Client: The target is an acetyltransferase from Streptomyces: MGVVIRTATGADRELVVGLLDEAFQDDPVSGWVFPGAEYRRATHHRLMAAFTDIVLDAGRIDLTEDGSACALWMPTPAGEHDEDDDGPALVREAVDPANERVELIGRLTAEIHPAERAHEYLWMIGVRPGRQGEGLGGALIGSVLDRCDDDGVPAYLEASSARSRRLYERLGFELLGSPLELPDGPPMFPMWREPRATAS

The starting binder is a nanobody: QVQLQESGGGLVQAGGSLRLSCAASGTISSMVLGGWYRQAPGKERELVAGILGPNRTFYADSVKSRFTISRDNAKNTVYLQMNSLKPEDTAVYYCAALRIRYPLSIYWGQGTQVTVSS

Folding the sequences together gives this model.
Amino acid sequence: MGVVIRTATGADRELVVGLLDEAFQDDPVSGWVFPGAEYRRATHHRLMAAFTDIVLDAGRIDLTEDGSACALWMPTPAGEHDEDDDGPALVREAVDPANERVELIGRLTAEIHPAERAHEYLWMIGVRPGRQGEGLGGALIGSVLDRCDDDGVPAYLEASSARSRRLYERLGFELLGSPLELPDGPPMFPMWREPRATAS
Amino acid sequence: QVQLQESGGGLVQAGGSLRLSCAASGTISSMVLGGWYRQAPGKERELVAGILGPNRTFYADSVKSRFTISRDNAKNTVYLQMNSLKPEDTAVYYCAALRIRYPLSIYWGQGTQVTVSS
Repeated sequence: MGVVIRTATGADRELVVGLLDEAFQDDPVSGWVFPGAEYRRATHHRLMAAFTDIVLDAGRIDLTEDGSACALWMPTPAGEHDEDDDGPALVREAVDPANERVELIGRLTAEIHPAERAHEYLWMIGVRPGRQGEGLGGALIGSVLDRCDDDGVPAYLEASSARSRRLYERLGFELLGSPLELPDGPPMFPMWREPRATAS
Repeated sequence: QVQLQESGGGLVQAGGSLRLSCAASGTISSMVLGGWYRQAPGKERELVAGILGPNRTFYADSVKSRFTISRDNAKNTVYLQMNSLKPEDTAVYYCAALRIRYPLSIYWGQGTQVTVSS
């Protein structure tokens, strides 16, 4: 019995935003960015919408056919970025101008993001509450990683929990350097995956 | 490469209107997150208005209800309609678009001068 996965389109926008908003309400990093359950319930969806709209335009969203899980991928070129970049600030303005942590997490993750090699970035992966532990995360990631292997392309992510780290380790990701320290917040764990040689 | 070309600036009397346009050239930009910033002499560049995705617009408090941002996806162009202009709106206006690759950064236009006389 396999999980049926498809690429999301603009028609799936509201489904994906709602799924990510629900999936991350209790996530420690989301809790740090949006402190307070009432505030988070009211506002967090704006950040999920920003991620969804950006990735629908420039990346790839994979979605289980029943709408219970999705993964947001962004292609990332090699090369250094300008540390005085206003991209994270523009995202903050779109989400909540008063919430400086929206901008800060964008800057901190950009600062640690590997620059030496082009790669695929798993920006977000969400599984609807009540559906976790069913292998949906691994299924979503696997097809992109198979393409990464065929094309010789590395993959990168920042893991936010010990549970997700174990999944990523099984898929071939390894810790990359030290944890990202969020001020007064939980750690995030940069992880890198080399493409695997494909059988000929 | 994405290039941003602003037009529509100029001199206008207080209470008047101007419409700025920002056209993105190149094959890859949809301006999914775009906006207008302005910089007055001696001040830092500040956000004026932005648009994200199909239906999210946002504005600086100082321009709410007077300025309207919109986008024509077919032309890859973002517009800023500026009504009820005040002398304090005098600035160089810069089009901005989010780079559609990670890390997130901004492509900037060259700027267009808006001067509002009393």

Where does it sit?

Consultant: On a mostly helical surface. Numbering each chain sequentially, the binder's CDR1 meets the target's acidic D53 and D57, while binder L33, F58 and I106 gather around target L90. From CDR3, Y102 and L104 reach target W123, on a strand. All structures and outcomes here are computed, with no measurements behind them.

Client: What is the verdict on L104K, in CDR3?

Consultant: Strongly detrimental, by prediction. Leucine packs against target W123, whereas lysine only grazes target D82. Neighbouring contacts shift, and binder Y102 loses target T109 and Y121. An aromatic surface probably suits a hydrocarbon partner better than a charged one.

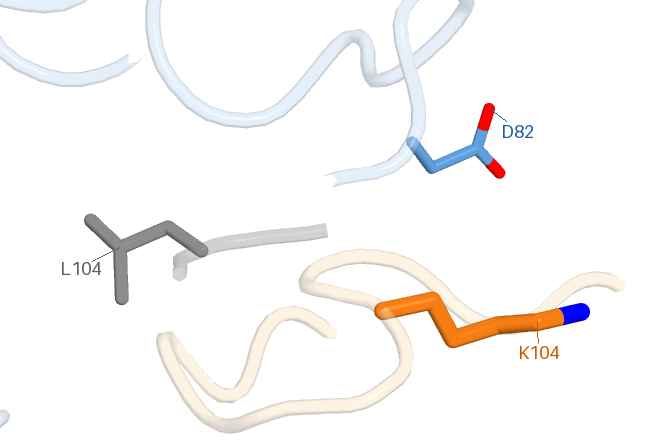
L104K near target D82, with the old binder overlaid on the new pose, the old side chain gray, the new one orange and target residues blue. Only one of the repeated predictions is pictured each time, with dashes for its possible hydrogen bonds; the text goes by what most predictions agree on, which may be fewer bonds.

Client: After I100K, also in CDR3, does the binder hold the target more or less avidly?

Consultant: More avidly, the prediction says. Isoleucine hardly reaches the target, but lysine lies against target D57 and A58 and forms a salt bridge with D57. Binder Y102 trades its hydrogen bond to target T109 for a backbone one with P75. The likely gain is an underused position now matching a nearby charge. This variant becomes the template, the design that further substitutions build on.

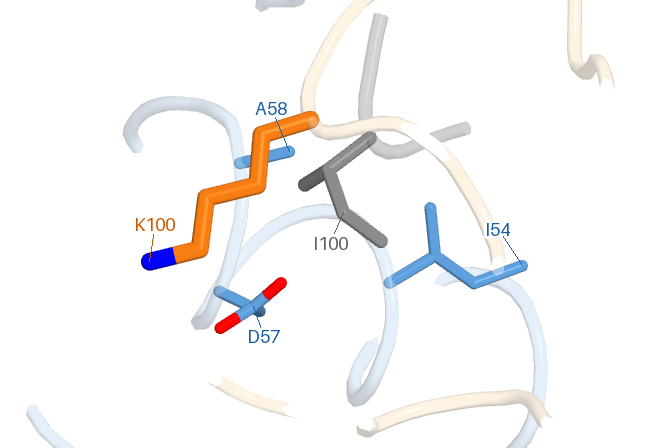
I100K with target I54, D57 and A58.

Client: With S30N in CDR1 and R101G in CDR3, does the binder become less sticky?

Consultant: Yes, it is predicted to be much less sticky. Serine's hydrogen bond to target D57 goes, and asparagine finds no lasting partner. Glycine gives up arginine's packing on target P77, and binder Y102 loses target W123. Either substitution could be responsible, or both.

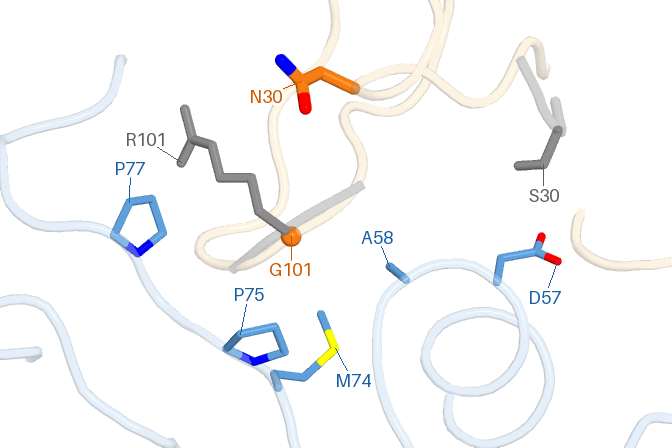
S30N and R101G with target D57, A58, M74, P75 and P77.

Client: Judge L52F in CDR2 together with Y102R. Does binding drop?

Consultant: Yes, predicted binding drops steeply. In the template, L52 rests on target A50 and A94, and Y102 on target M74, H113, Y121 and W123. The variant has no reliable placement, so its contacts cannot be read. Extra bulk at 52 and the loss of the ring at 102 are both suspects.

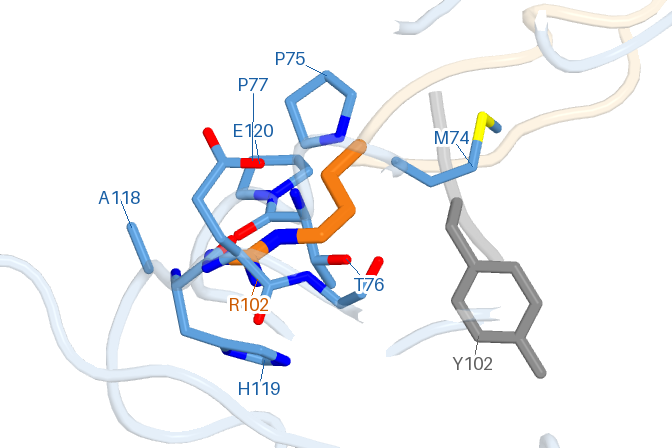
Y102R, with the variant overlaid on the template's pose, near target M74, P75, P77 and Y121.

Client: And the verdict on P103K, in CDR3?

Consultant: Highly detrimental, as modelled. Proline packs on target H81, and with lysine no convincing complex emerges. Proline restricts the backbone, so it may be holding Y102 and L104, its neighbours in the loop, in position.

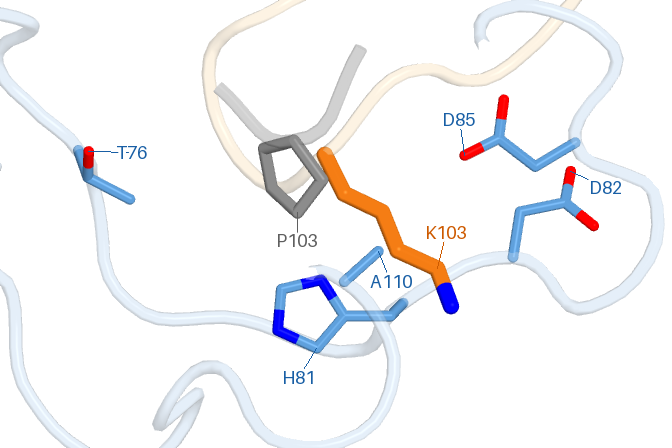
P103K with target T76, H81, D82, D85 and A110.

Client: Does G53A, in CDR2, make binding more or less avid?

Consultant: Less avid, the modelling suggests. Glycine only brushes target D53, and alanine packs against it. However, binder V32 loses that same aspartate, S30 its hydrogen bond to target D57, and L33 its contact with target L90. Even a methyl group seems to disturb CDR1, and gains in CDR3 do not compensate.

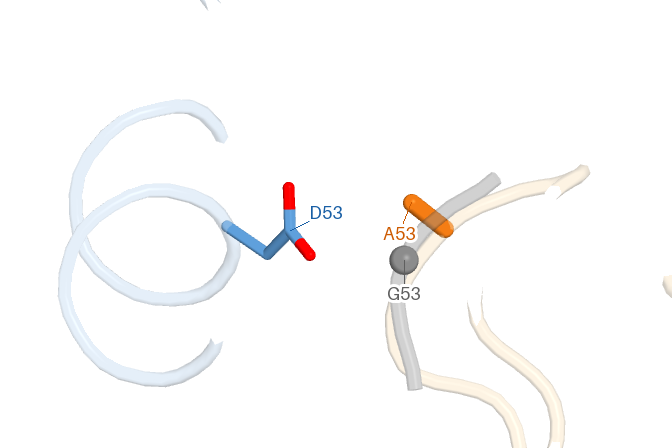
G53A beside target D53.

Client: Is the binder less sticky with S105K, in CDR3?

Consultant: Yes, less sticky by prediction. Serine touches target D85, and lysine keeps that contact while adding a salt bridge to target D82. Meanwhile binder Y102 loses its backbone hydrogen bond to target P75. The contacts do not fully explain the result, though a salt bridge to a loop may be worth little when both charges are already well solvated.

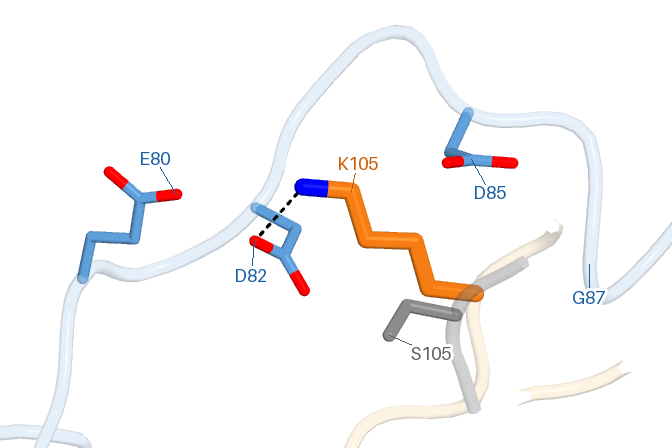
S105K with target E80, D82, D85 and G87.

Client: Assess G53P. Does binding drop?

Consultant: Yes, computed binding falls sharply. Proline, like glycine, makes only glancing contact with the target, and the hydrogen bond from binder S30 to target D57 disappears, as with alanine. Position 53 may need glycine's small size or its backbone freedom.

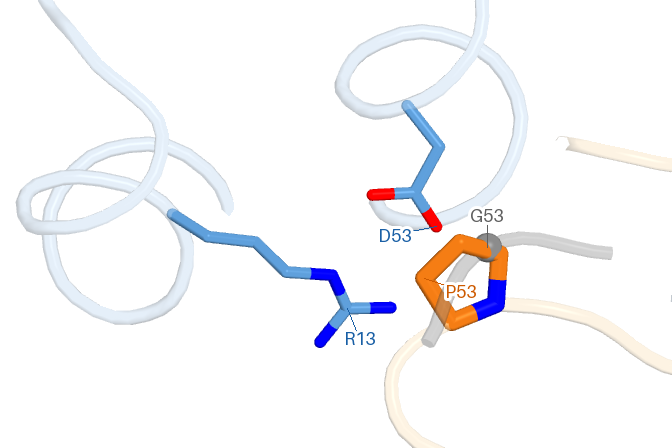
G53P near target R13 and D53.

Client: What about a verdict on P103F?

Consultant: Severely detrimental, in the prediction. Proline's packing on target H81 gives way to a complex too uncertain to interpret. A charged and an aromatic replacement both fare badly, which suggests that proline's compact, rigid shape is what counts.

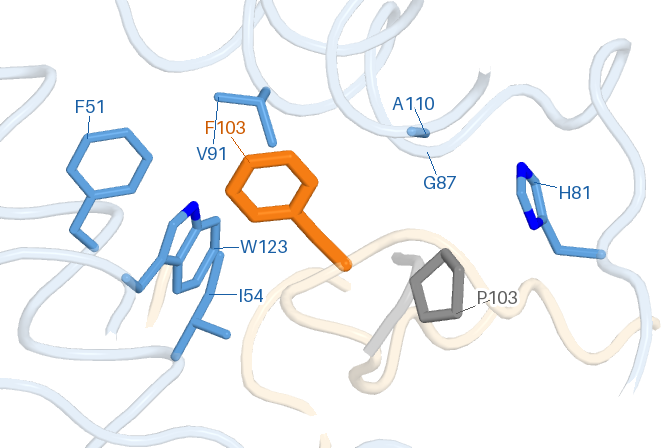
P103F, with the variant overlaid on the template's pose, near target F51, H81, A110 and W123.

Client: After L104N, is binding more or less avid?

Consultant: Far less avid, by computation. The template's leucine spans target I54 and W123. Asparagine keeps no stable contact, and the binder sits differently. It is near leucine in size but polar, so together with the lysine result it points to a hydrophobic anchor here.

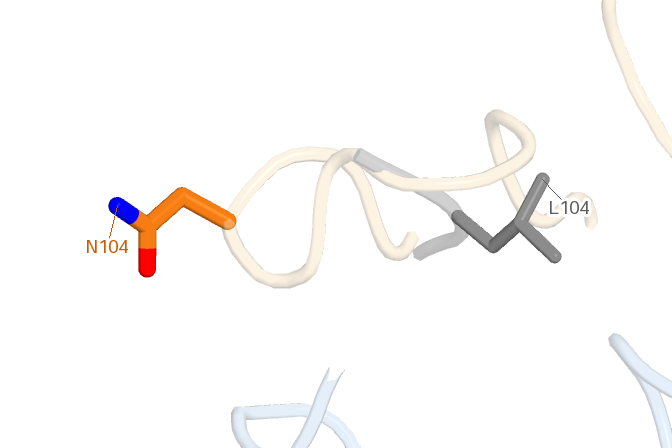
L104N, with the old binder overlaid on the new pose and no target residue close enough to draw.

Client: Does L33G, in CDR1, make the binder less sticky?

Consultant: No, it is predicted to be about equally sticky. Glycine gives up nearly all of leucine's contact with target L90, but binder L52 picks up target I54 and V91, and L104 picks up target G87. That repacking may offset the loss. The template keeps L33.

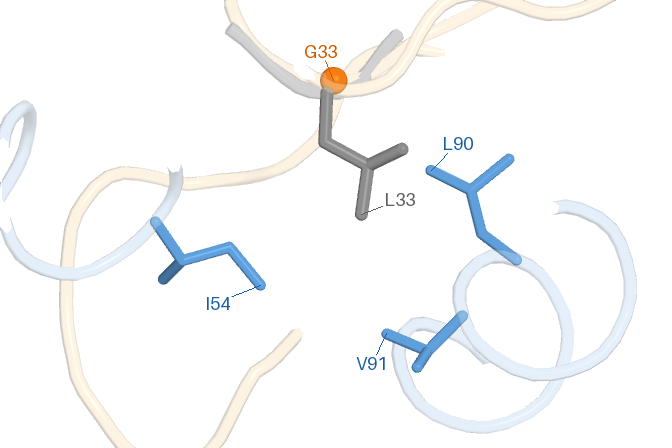
L33G with target I54, L90 and V91.

Client: Judge G53F with P54R, both in CDR2. Does binding drop?

Consultant: Yes, heavily, as modelled. In the template, glycine skims target D53 and proline packs on target R13; the variant finds no dependable fit. Phenylalanine adds bulk where smaller replacements already do poorly, and arginine could repel target R13, but their effects cannot be separated.

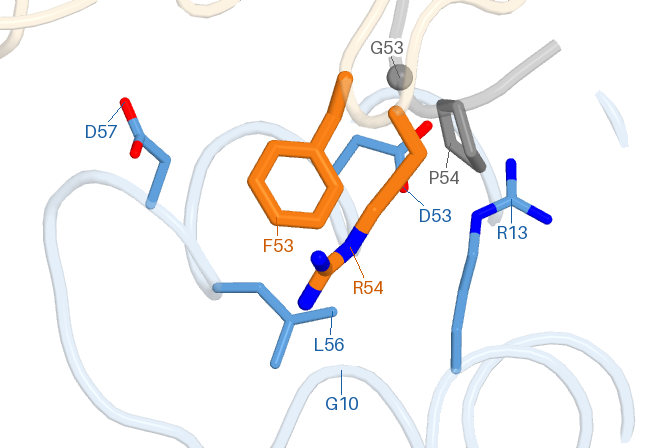
G53F and P54R with target R13, D53, L56 and D57.

Client: What is the verdict on L52I in CDR2 with I106L in CDR3?

Consultant: Beneficial, by prediction. Each keeps its partners: 52 packs on target A50 and A94, while 106 packs on target D86, G87 and L90 and keeps its backbone hydrogen bond to D85. Binder L47 gains target L90, and Y102 regains its hydrogen bond to target T109. Moving a branch without changing size may refine the fit, though neither substitution can be credited alone. This is the new template.

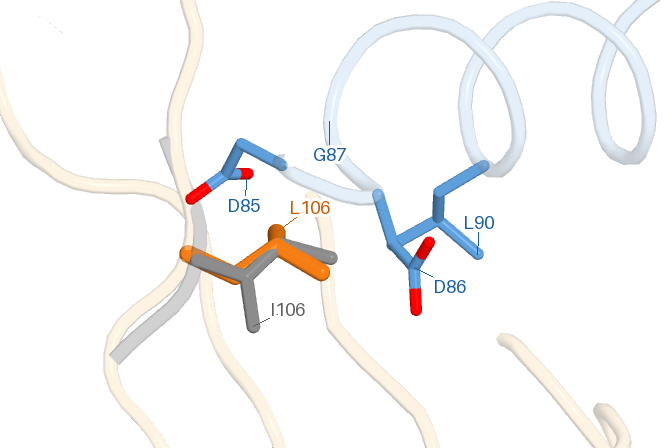
I106L with target D85, D86, G87 and L90.

Client: After I52F with Y102R, does it bind more or less avidly?

Consultant: Much less avidly, the prediction says. Phenylalanine keeps target A50 and A94 and adds D53 and I54. Arginine abandons all of tyrosine's partners for target P77 and the backbone of A78 and G79. Binder L104 also loses target I54, and L106 loses target L90, so the new contacts apparently come at the expense of better ones.

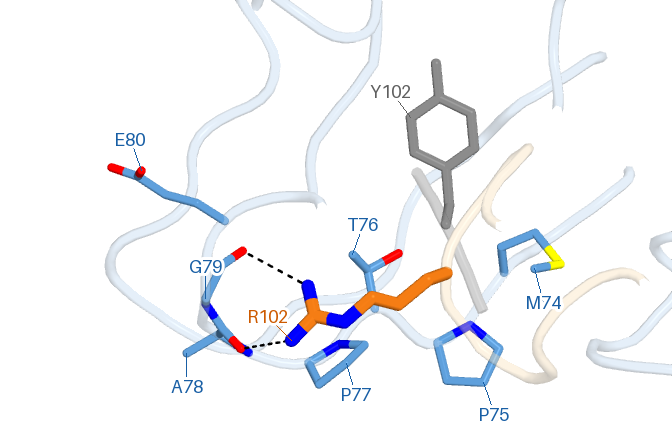
Y102R in the variant also carrying I52F, with target M74, P75, P77, A78 and G79.

Client: With Y102R alone, is the binder less sticky?

Consultant: Yes, predicted stickiness falls, though less than with the pair. Arginine again bonds to the backbone of target A78 and G79, giving up tyrosine's packing on M74, H113, Y121 and W123 and its hydrogen bonds to P75 and T109. Binder P103 shifts onto target Y121 and W123, apparently a poor stand-in. So replacing tyrosine is costly by itself, and phenylalanine at 52 seems to add to the damage.

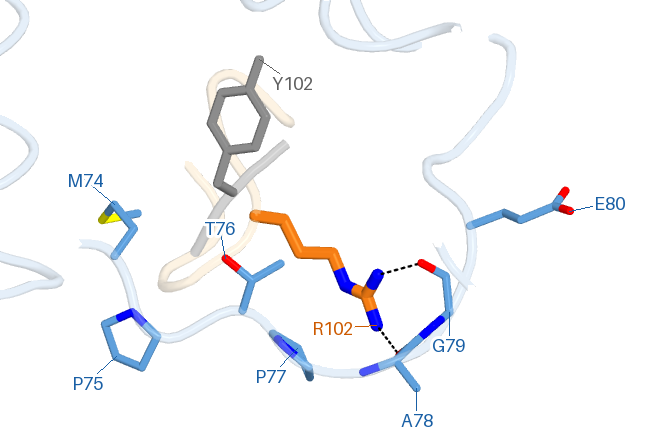
Y102R with target M74, P75, P77, A78 and G79.

Client: Which design comes out best overall?

Consultant: The one carrying I100K, L52I and I106L, which is predicted to bind better than the start and has a confidently modelled interface: QVQLQESGGGLVQAGGSLRLSCAASGTISSMVLGGWYRQAPGKERELVAGIIGPNRTFYADSVKSRFTISRDNAKNTVYLQMNSLKPEDTAVYYCAALRKRYPLSLYWGQGTQVTVSS

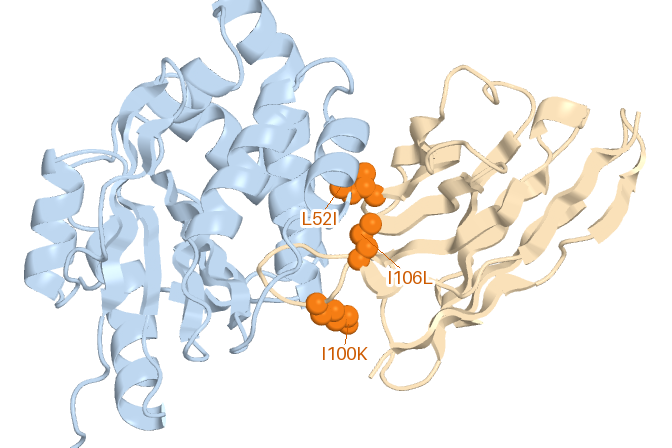
The whole final complex, with the target pale blue, the binder pale orange and the side chains that differ from the start as orange spheres.

Client: So what does this target want from a binder?

Consultant: The predictions favor a CDR3 with tyrosine at 102 against target M74, H113, Y121 and W123, proline at 103, and hydrophobic leucine at 104 across target I54 and W123. They favor lysine at 100 to pair with target D57, which binder S30 also hydrogen-bonds. Medium aliphatic side chains suit the helical patches, with isoleucine at 52 on target A50 and A94 and leucine at 106 on target L90, while leucine at 33 looks dispensable.

They argue against replacing binder G53 or P103, putting polar residues at 104 or arginine at 102, and probably against an aromatic ring at 52. Nor do they reward every salt bridge: lysine helps at 100 but hurts at 105, so a new contact has to be weighed against those it may disturb.